# Changing a nanobody's interface with a DUF305 protein

The target was a DUF305 family protein from Oxalobacteraceae, possibly a single domain of it. The site lay mainly on helices, where hydrophobic side chains sat among polar and charged ones.

Target sequence: MHHGMAASPAATKPAPAPAPFVASSDRSFARLMDDAMAAMDAGMQAAPMNGDPGHDFVTMMLPHHQGAIDMAKAILLNNQDPELRNLALGIIAEQQNEINVMHAWLARHHDTKEKK

Starting nanobody: EVQLLESGGGEVQPGGSLRLSCAASGFTLSDYLASWYRQAPGKQREWVSTISSDGATAYAESVKGRFTISRDNAKNTLYLQMSSLRAEDTAVYYCATIDLDRILYSGDGYRYWGQGTLVTVKP

Co-folded model of the target and the binder:
């Protein structure tokens, strides 16, 4: 018996690996948003899980925050409205800080792997 | 040598004003998003304001209408004009730069941080 490696096996053929996010004015807004979502989903699927809620929260939230930043980049490339530009700048600055906080927390609590 | 150096902190009465400066050396400040953050004792660092390379600005809701971020490219210096100061604005204020083109696989887009300047608003 396996340890339930997949929560739900695909009934259809698996999707291809997602492309990395590239902030570019050569891509449509819709394509940039799809790319950000795909990169975020891949990062969340690859997030290491060890059963400790603090660890598992942080490793999932890192790619989630990166996805929000990527979407904010997408609207900055396609947006003339001052309110949305201000919101997007705030998202980038605030969530990049939170990514740094989460990395620092993880570094201080990395010893759960060593304990087994 | 690359450096961000904050100055202009001090003690003020409630309702008072201060102007913080952040002098950059060793790189061109206007190539980055430039931001102010603050950290009160025992609290997590929080975002205050950001100015982009093209001059667009953003503010945390708690400071909107009271603080103004600006940049002087000739002096390579970032500013934060603070007015209507309140006790909750007491913190160490930091400037930092964020490289949009470098927010890649590490999850860390910050390039440079200053050492901070203390603002104390008397009760």
């Amino acid at each position: 018996m396996h340890h339930g490696m997949a929560a739900s096996p695909a009934a259809t053929k698996p999707a291809p690996a997602p492309a990395p996010f590239v902030a570019s004015s050569d891509r449509s807004f819709a394509r940039l948003m799809d790319d950000a979502m795909a990169a975020m989903d891949a990062g969340m699927q690859a997030a290491p899980m060890n059963g400790d809620p603090g660890h598992d929260f942080v490793t999932m939230m890192l790619p989630h925050h990166q996805g929000a930043i990527d979407m904010a980049k997408a609207i900055l490339l396609n947006n003339q409205d001052p309110e949305l530009r201000n919101l997007a700048l705030g998202i980038i600055a605030e969530q990049q800080n939170e990514i740094n906080v989460m990395h620092a927390w993880l570094a201080r609590h990395h010893d759960t792997k060593e304990k087994k | 040598e690359v450096q961000l150096l904050e100055s202009g902190g001090g003690e003020v009465q409630p309702g008072g004003s201060l102007r913080l400066s952040c002098a950059a050396s060793g790189f061109t400040l206007s190539d980055y998003l430039a931001s102010w953050y603050r950290q009160a004792p025992g609290k997590q660092r929080e975002w205050v304001s950001t100015i982009s390379s093209d001059g667009a600005t953003a503010y945390a809701e708690s400071v909107k209408g009271r603080f103004t971020i600006s940049r002087d490219n000739a002096k390579n210096t970032l500013y934060l004009q603070m007015s209507s100061l309140r006790a909750e604005d007491t913190a160490v204020y930091y400037c930092a730069t964020i490289d949009l083109d470098r927010i890649l696989y590490s999850g860390d887009g910050y390039r440079y941080w200053g050492q901070g300047t203390l603002v104390t608003v008397k009760p």

Every structure and binding outcome here came from computation, not measurement. Numbering is sequential along each chain and follows no antibody scheme.

At the start, the binder's framework residues Tyr37, Arg45 and Trp47 met the target helix from Gly90 to Asn97. CDR2 lay by target Arg85, Asn86 and Leu89, while CDR3 reached target Ile69, Lys73, Gln96 and Asn100. Each trial modified the current lead, initially this starting nanobody, and all changes were in the binder.

## Trial 1: Ser35Asn + Ala58Asp

Ser35 in CDR1 grazed target Ala93, and Ala58 in CDR2 rested against target Asn86 and Leu89. Predicted affinity decreased sharply, and no reliable binding pose emerged. A charge beside the target's leucine may have been costly, although either change could have been responsible.

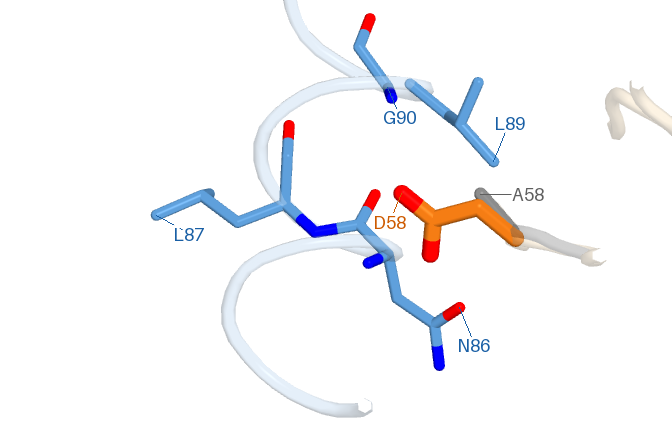
Ala58Asp laid onto the earlier pose, with the old side chain gray, the new one orange and target Asn86, Leu87, Leu89 and Gly90 blue. In every panel, a dashed line is a polar contact in that particular model; the text follows the consensus of the predictions, so the two can differ.

## Trial 2: Ile103Tyr + Leu104Thr

In CDR3, Ile103 lay against target Ile69 and Lys73, while Leu104 had no stable partner. Predicted affinity hardly moved, so the current lead stayed. The tyrosine met target Pro20 and the threonine hydrogen-bonded to target Gln66, but binder Thr57 lost its bond to target Asn86. Gains and losses probably cancelled.

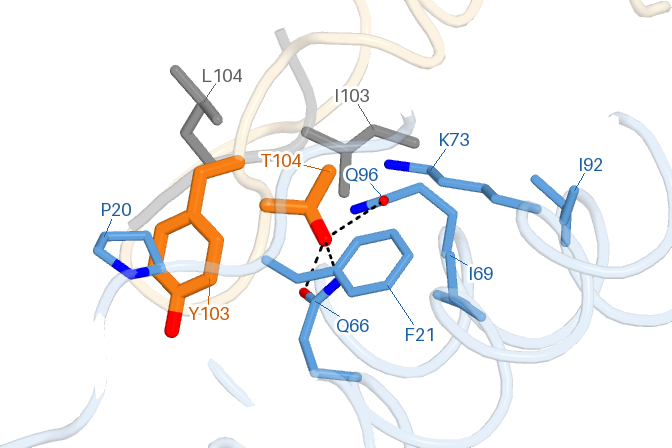
Ile103Tyr + Leu104Thr near target Pro20, Gln66, Ile69 and Lys73.

## Trial 3: Ser106Leu + Gly107Asn

CDR3's Ser106 made no lasting contact, whereas Gly107 had a backbone hydrogen bond to target Gln96. The pair left predicted affinity about the same and was dropped. Leu106 found no partner and Asn107 only brushed target Asn100 and His103, suggesting that the lost bond was dispensable.

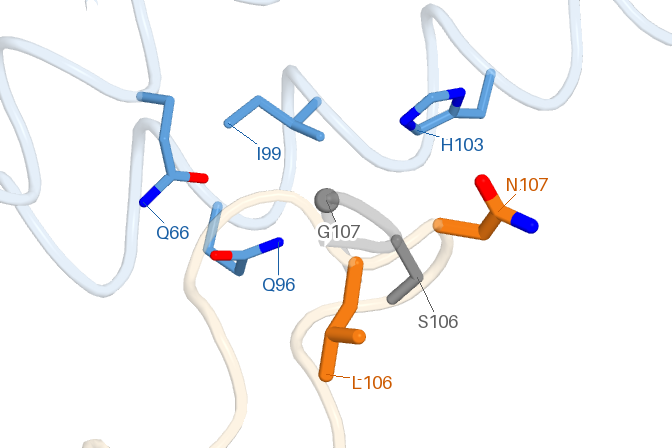
Ser106Leu + Gly107Asn with target Gln66, Gln96, Ile99 and His103.

## Trial 4: Ser35Phe + Gly109Asp

Ser35 lightly touched target Ala93, as CDR3's Gly109 did target Gln96. These changes were predicted to impair binding. The variant could not be placed with confidence, so crowding by the phenylalanine ring was only a possible explanation.

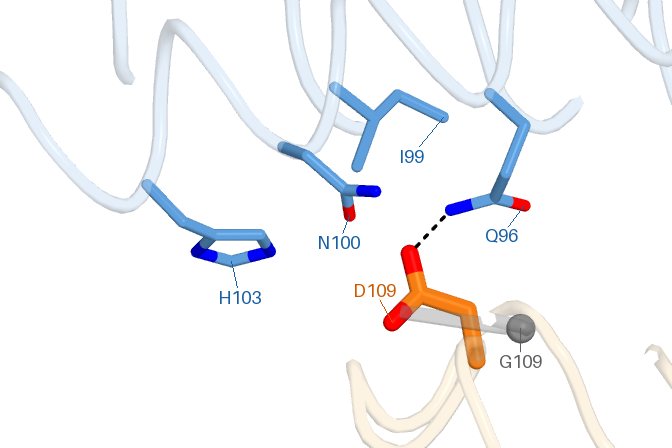
Gly109Asp with target Gln96, Ile99, Asn100 and His103.

## Trial 5: Ile103Ser + Asp108Thr

Ile103 contacted target Ile69 and Lys73, and Asp108, further along CDR3, skimmed target Gln96 and Asn100. Predicted affinity was essentially unchanged, and the pair was not kept. Ser103 just reached target Phe21, and Thr108 had no stable contact. New packing by binder Leu33, Tyr37 and Ile98 around target Ile92 and Ala93 may have offset the losses.

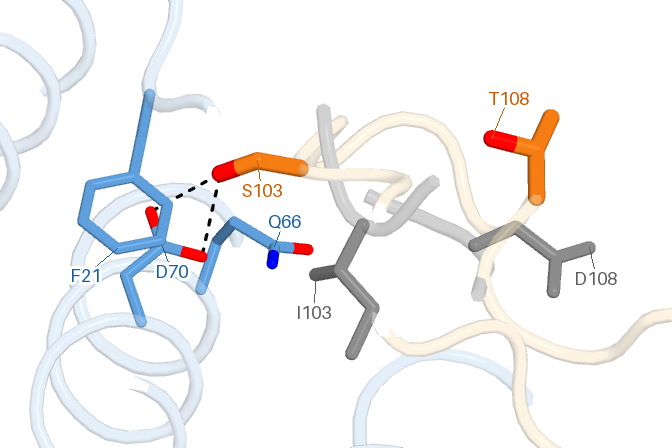
Ile103Ser + Asp108Thr near target Phe21, Gln66 and Asp70, with the old binder laid onto the new pose.

## Trial 6: Asp54Ser + Ser106Arg + Gly109Lys + Tyr110Ala

Asp54 in CDR2 formed a salt bridge with target Arg85. In CDR3, Ser106 was free, Gly109 grazed target Gln96, and Tyr110 covered target Gln96, Asn97 and Asn100. A large decrease in predicted affinity followed, with no dependable pose. Removing both the bridging charge and the aromatic ring plausibly contributed.

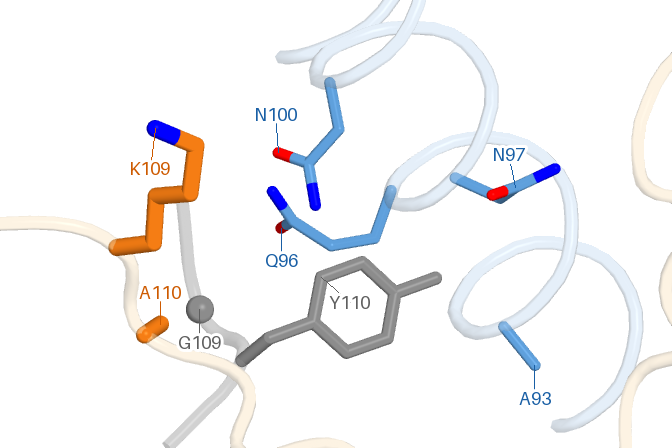
Gly109Lys + Tyr110Ala laid onto the earlier pose, beside target Ala93, Gln96, Asn97 and Asn100.

## Trial 7: Thr50Glu + Thr57Ile

Within CDR2, Thr50 just reached target Ala93, and Thr57 had a backbone hydrogen bond to target Asn86. The combination was predicted to impair binding severely, and its pose was uncertain. Glutamate may have been too long and too charged for this largely nonpolar stretch of helix.

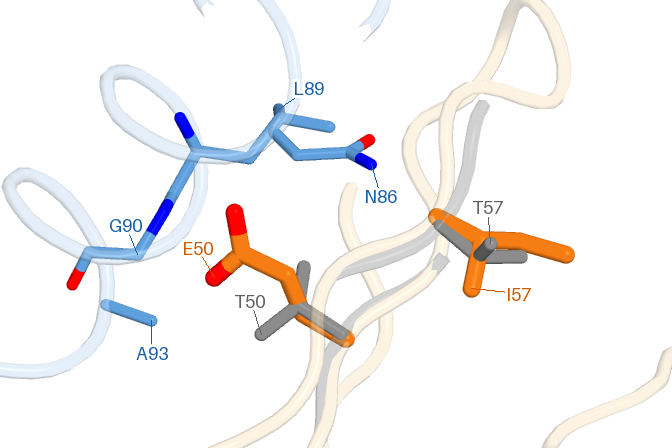
Thr50Glu + Thr57Ile laid onto the earlier pose, facing target Asn86, Leu89, Gly90 and Ala93.

## Trial 8: Ile103Ser + Arg111Gly

Ile103 still leaned on target Ile69 and Lys73, while CDR3's Arg111 had no regular partner. Predicted affinity increased, and this variant became the current lead.

The pose shifted. Binder Tyr37 gained a hydrogen bond to target Gln96 and binder Leu33 met target Ile92, while binder Ser52, Thr57 and Ile98 lost contacts. Ser103 only brushed target Gln66, and Gly111 stayed free. Since Ile103Ser had appeared in a neutral pair, the glycine may have helped by letting the loop settle differently.

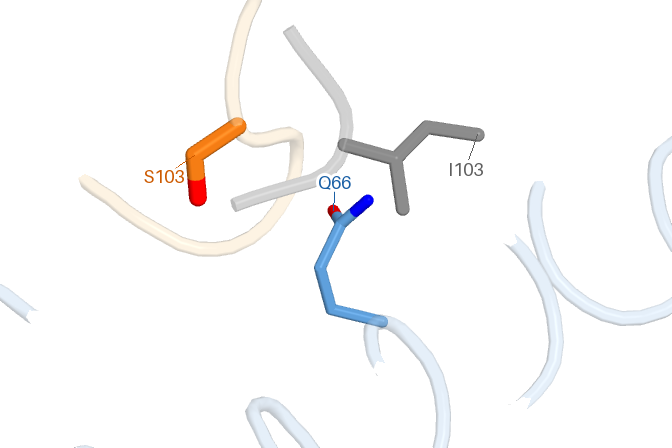
Ile103Ser beside target Gln66, with the old binder laid onto the new pose.

## Trial 9: Ser103Gln + Tyr105Ile

Ser103 grazed target Gln66. Nearby, Tyr105 lay across target Leu62, Pro63 and Gln66, with a backbone hydrogen bond to target His103. With both replaced, predicted affinity decreased. Gln103 pressed against target Gln66, but Ile105 retained only target Leu62 and Pro63, and binder Tyr37 and Arg45 lost hydrogen bonds. Isoleucine probably lacked the reach and polarity of tyrosine.

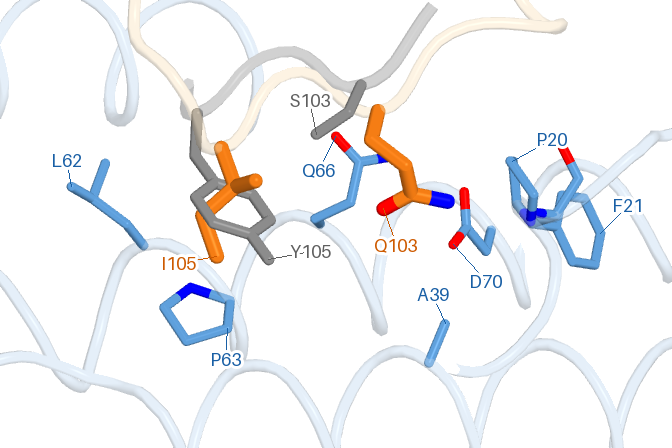
Ser103Gln + Tyr105Ile among target residues including Leu62, Pro63, Gln66 and Asp70.

## Trial 10: Ser35Trp + Tyr110Phe

Ser35 sat at the edge of target Ala93, and Tyr110 rested on target Asn100. Predicted affinity decreased greatly, leaving no trustworthy pose. Every variant enlarging binder position 35 had now fared poorly, which suggested limited room there, though each carried a second change.

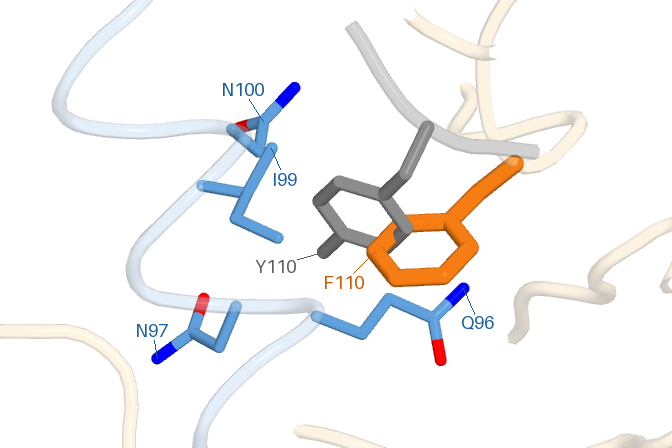
Tyr110Phe laid onto the earlier pose, near target Gln96, Asn97, Ile99 and Asn100.

## Trial 11: Thr97Asp + Ser103Asp

Thr97, at the base of CDR3, had a backbone hydrogen bond to target Gln96, and Ser103 lightly touched target Gln66. The two aspartates were predicted to impair binding. Asp97 lost the bond, Asp103 merely skimmed target Pro20, and binder Tyr37, Tyr59 and Leu104 lost hydrogen bonds too. The added charges may have disturbed this polar network.

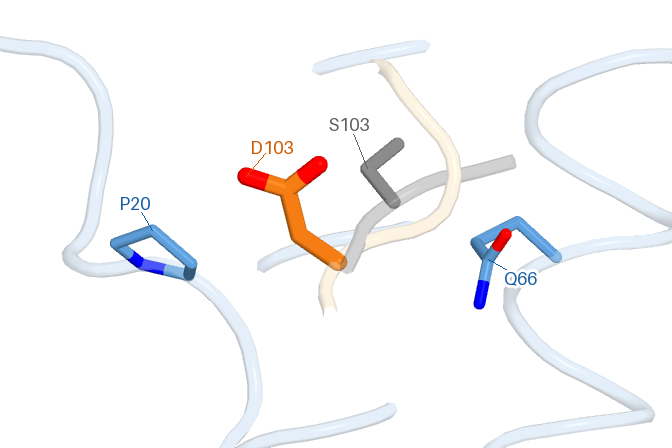
Ser103Asp with target Pro20 and Gln66.

## Trial 12: Leu33Ile + Leu100Phe + Asp101Tyr + Gly109Asn

Leu33 in CDR1 contacted target Leu89 and Ile92. In CDR3, Leu100 held target Lys73 through packing and a backbone hydrogen bond, Asp101 was free, and Gly109 grazed target His103. Together the changes were predicted to improve binding, and all four entered the current lead.

Phe100 kept its hold on target Lys73 and added target Ala23 and Leu77. Tyr101 and binder Ser103 paired backbone to backbone with target Ala23 and Phe21, respectively, and the serine also bonded to target Asp70. Ile33 retained target Ile92, while Asn109 had no partner. Broader packing and pairing with the target's loop likely drove the gain, but no change was tested alone.

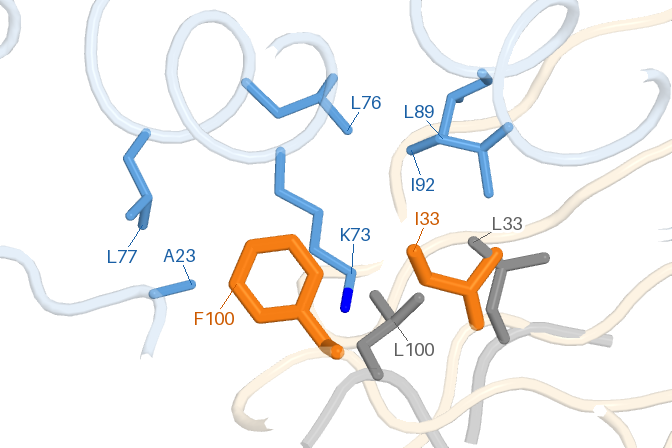
Leu33Ile + Leu100Phe with target Ala23, Lys73, Leu76, Leu77, Leu89 and Ile92.

## Trial 13: Asp54Gln + Ser106Phe

Asp54 still paired with target Arg85, and Ser106 remained unengaged. Predicted affinity decreased steeply, and the complex could not be modelled reliably. Neutral glutamine cannot form a salt bridge, so, as in trial 6, the missing charge was a likely cause.

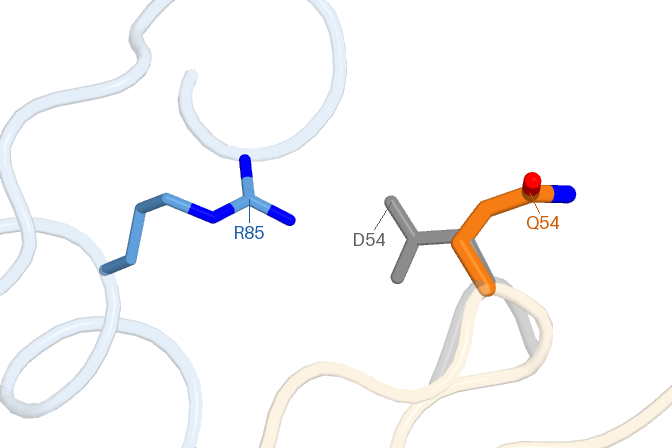
Asp54Gln laid onto the earlier pose, opposite target Arg85.

## Trial 14: Asp99Tyr + Gly107Ala

CDR3's Asp99 had a backbone hydrogen bond to target Lys73, and Gly107 brushed target His103. Predicted affinity held level, so the current lead was retained. Tyr99 preserved the bond, and Ala107 had no stable contact. A bond made through the backbone probably depended little on the side chain.

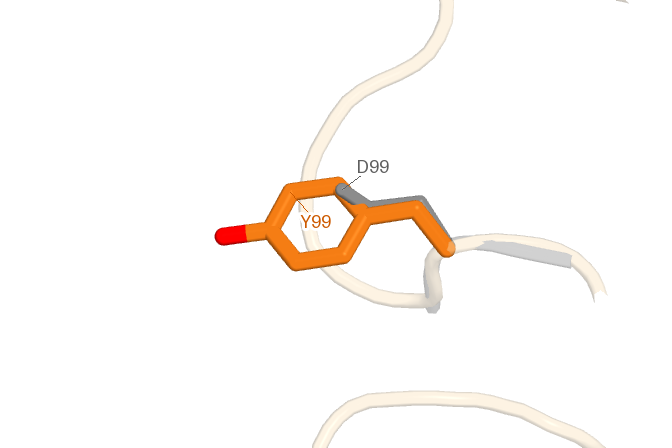
Asp99Tyr, with no target residue close enough to be drawn.

## Trial 15: Ala56Ile + Phe100Asp

Ala56 in CDR2 just reached target Arg85 and Leu89, while Phe100 nestled against target Ala23, Lys73 and Leu77. This pair decreased predicted affinity. Ile56 made fuller contact with the same neighbors, but Asp100 only grazed target Lys73. An opposite charge near that lysine apparently could not replace the ring's packing.

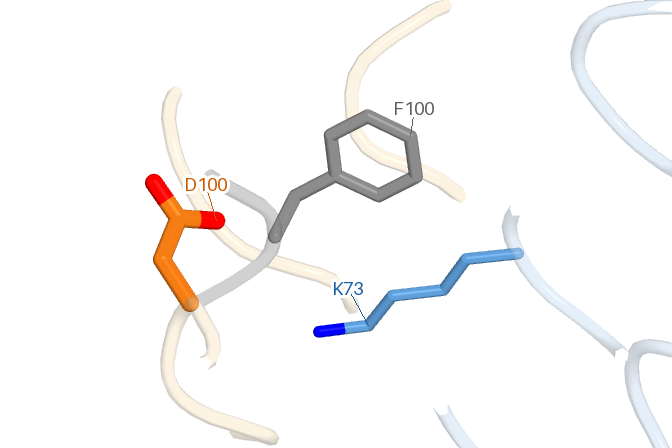
Phe100Asp near target Lys73, with the old binder laid onto the new pose.

## Trial 16: Phe100Leu + Asp108Gly

Phe100 spanned target Ala23, Lys73 and Leu77, whereas Asp108 had no lasting contact. The changes were predicted to impair binding. Leu100 kept target Lys73 and Leu77 but missed Ala23, and Gly108 stayed free. The pose shifted, and binder Ser103 lost its backbone pairing with target Phe21. Hydrophobicity alone seemed insufficient at position 100, although the glycine might also have loosened the loop.

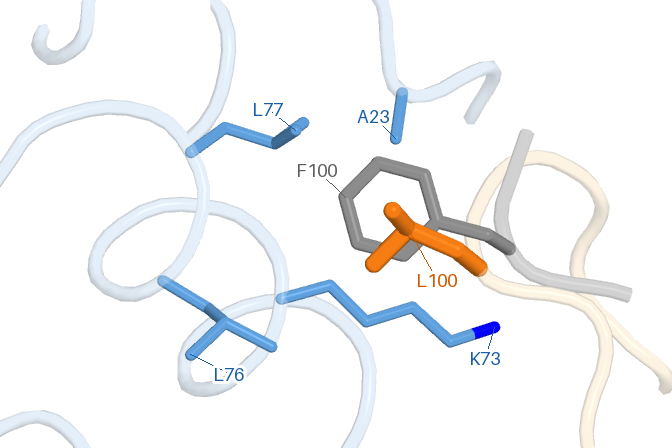
Phe100Leu with target Ala23, Lys73, Leu76 and Leu77.

## Trial 17: Ala58Tyr + Tyr101Val + Ser106Met + Tyr110Lys

Ala58 sat against target Asn86 and Leu89, and Tyr101 paired with the backbone of target Ala23. Ser106 was free, and Tyr110 now only skimmed target Ile99 and His103. The set was predicted to impair binding greatly and gave no credible pose. Crowding at position 58 was one possible cause among several.

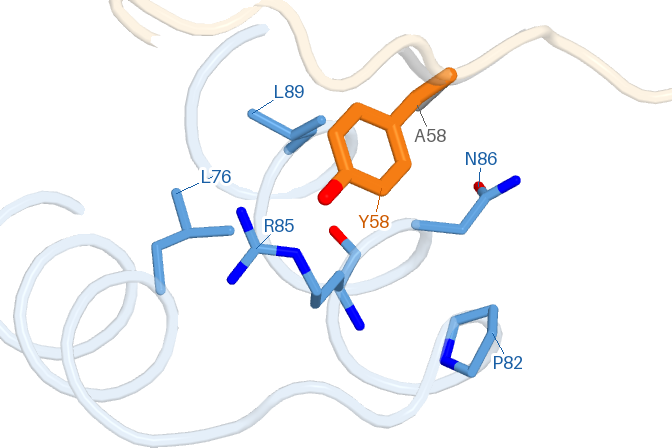
Ala58Tyr laid onto the earlier pose, near target Leu76, Pro82, Arg85, Asn86 and Leu89.

## Trial 18: Ser106Asp + Tyr110Asp

Ser106 lacked a partner, and Tyr110 had only glancing contact with target Ile99 and His103. Predicted affinity increased, and both changes passed into the current lead. Asp110 hydrogen-bonded to target Asn100 and fitted against it and target His103, while binder Arg102 gained contact with target Pro20. Since Asp106 remained free, a short hydrogen-bond acceptor at 110 was the likelier contributor.

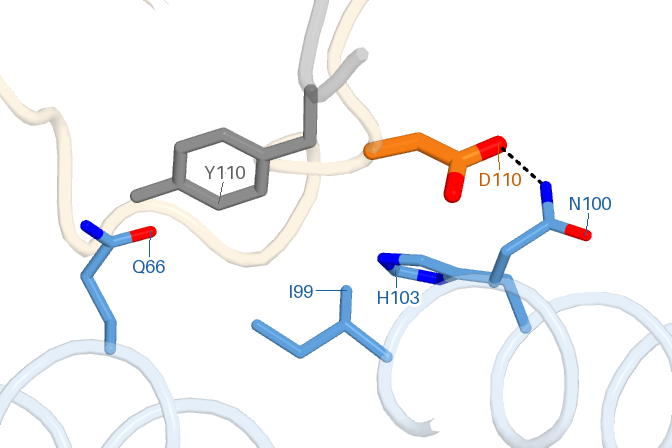
Tyr110Asp with target Gln66, Ile99, Asn100 and His103.

## Trial 19: Ala56Ser + Asn109Asp

Ala56 lightly touched target Arg85 and Leu89, as Asn109 did target Gln66, Ile99 and His103. There was no clear change in predicted affinity, and the pair was not adopted. Ser56 bonded to target Arg85, Asp109 kept the same faint contacts, and binder Asp110 gained hydrogen bonds. Contacts lost by binder Arg102 and Tyr105 may have balanced these gains.

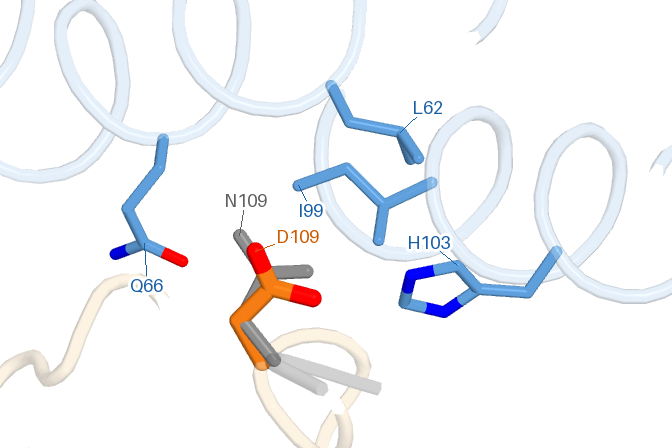
Asn109Asp with target Leu62, Gln66, Ile99 and His103.

## The final design

The best design came from trial 18, with predicted affinity greatly increased over the start and a confidently modelled interface. It carried Leu33Ile + Leu100Phe + Asp101Tyr + Ile103Ser + Ser106Asp + Gly109Asn + Tyr110Asp + Arg111Gly.

Final sequence: EVQLLESGGGEVQPGGSLRLSCAASGFTLSDYIASWYRQAPGKQREWVSTISSDGATAYAESVKGRFTISRDNAKNTLYLQMSSLRAEDTAVYYCATIDFYRSLYDGDNDGYWGQGTLVTVKP

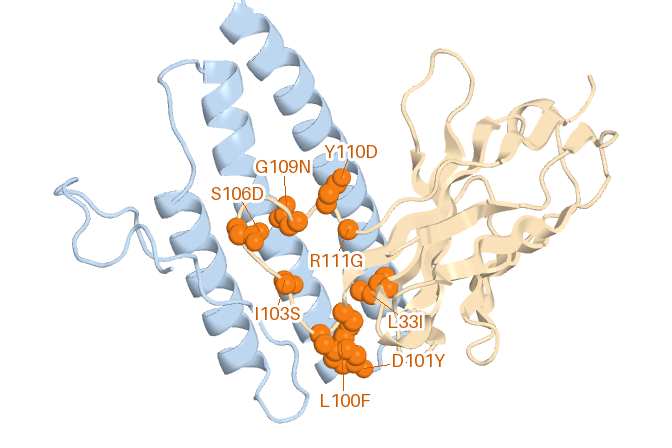
The whole final complex, with the target pale blue, the binder pale orange and side chains that differ from the start as orange spheres.

## What this target wants from a binder

The predictions favored a CDR3 that engaged both the target's helices and its N-terminal loop. Because changes always came in groups, the preferences at single positions remained inferences.

Binder position 100 appeared to need a large aromatic side chain spanning target Ala23, Lys73, Leu76 and Leu77. The backbones of binder 101 and 103 paired with the target loop, and a small serine at 103 bonded to target Gln66, Asp70 and Lys73. Tyrosine at 105 supplied broad packing and hydrogen bonds between target Pro63 and Asp70. Aspartate at 110 suited target Asn100 and His103, and glycine at 111 may have helped the loop settle.

On the target helix from Arg85 to Asn100, the favored designs kept binder Tyr37, Arg45 and Trp47, an aliphatic residue at 33, and Asp54 opposite target Arg85.

The predictions argued against neutralizing binder Asp54, putting larger or charged residues at 35, 50 or 58, shrinking Phe100 or Tyr105, and placing acids at both 97 and 103. Binder positions 99 and 107 tolerated the replacements tried, and a new contact brought little predicted benefit when it merely displaced another.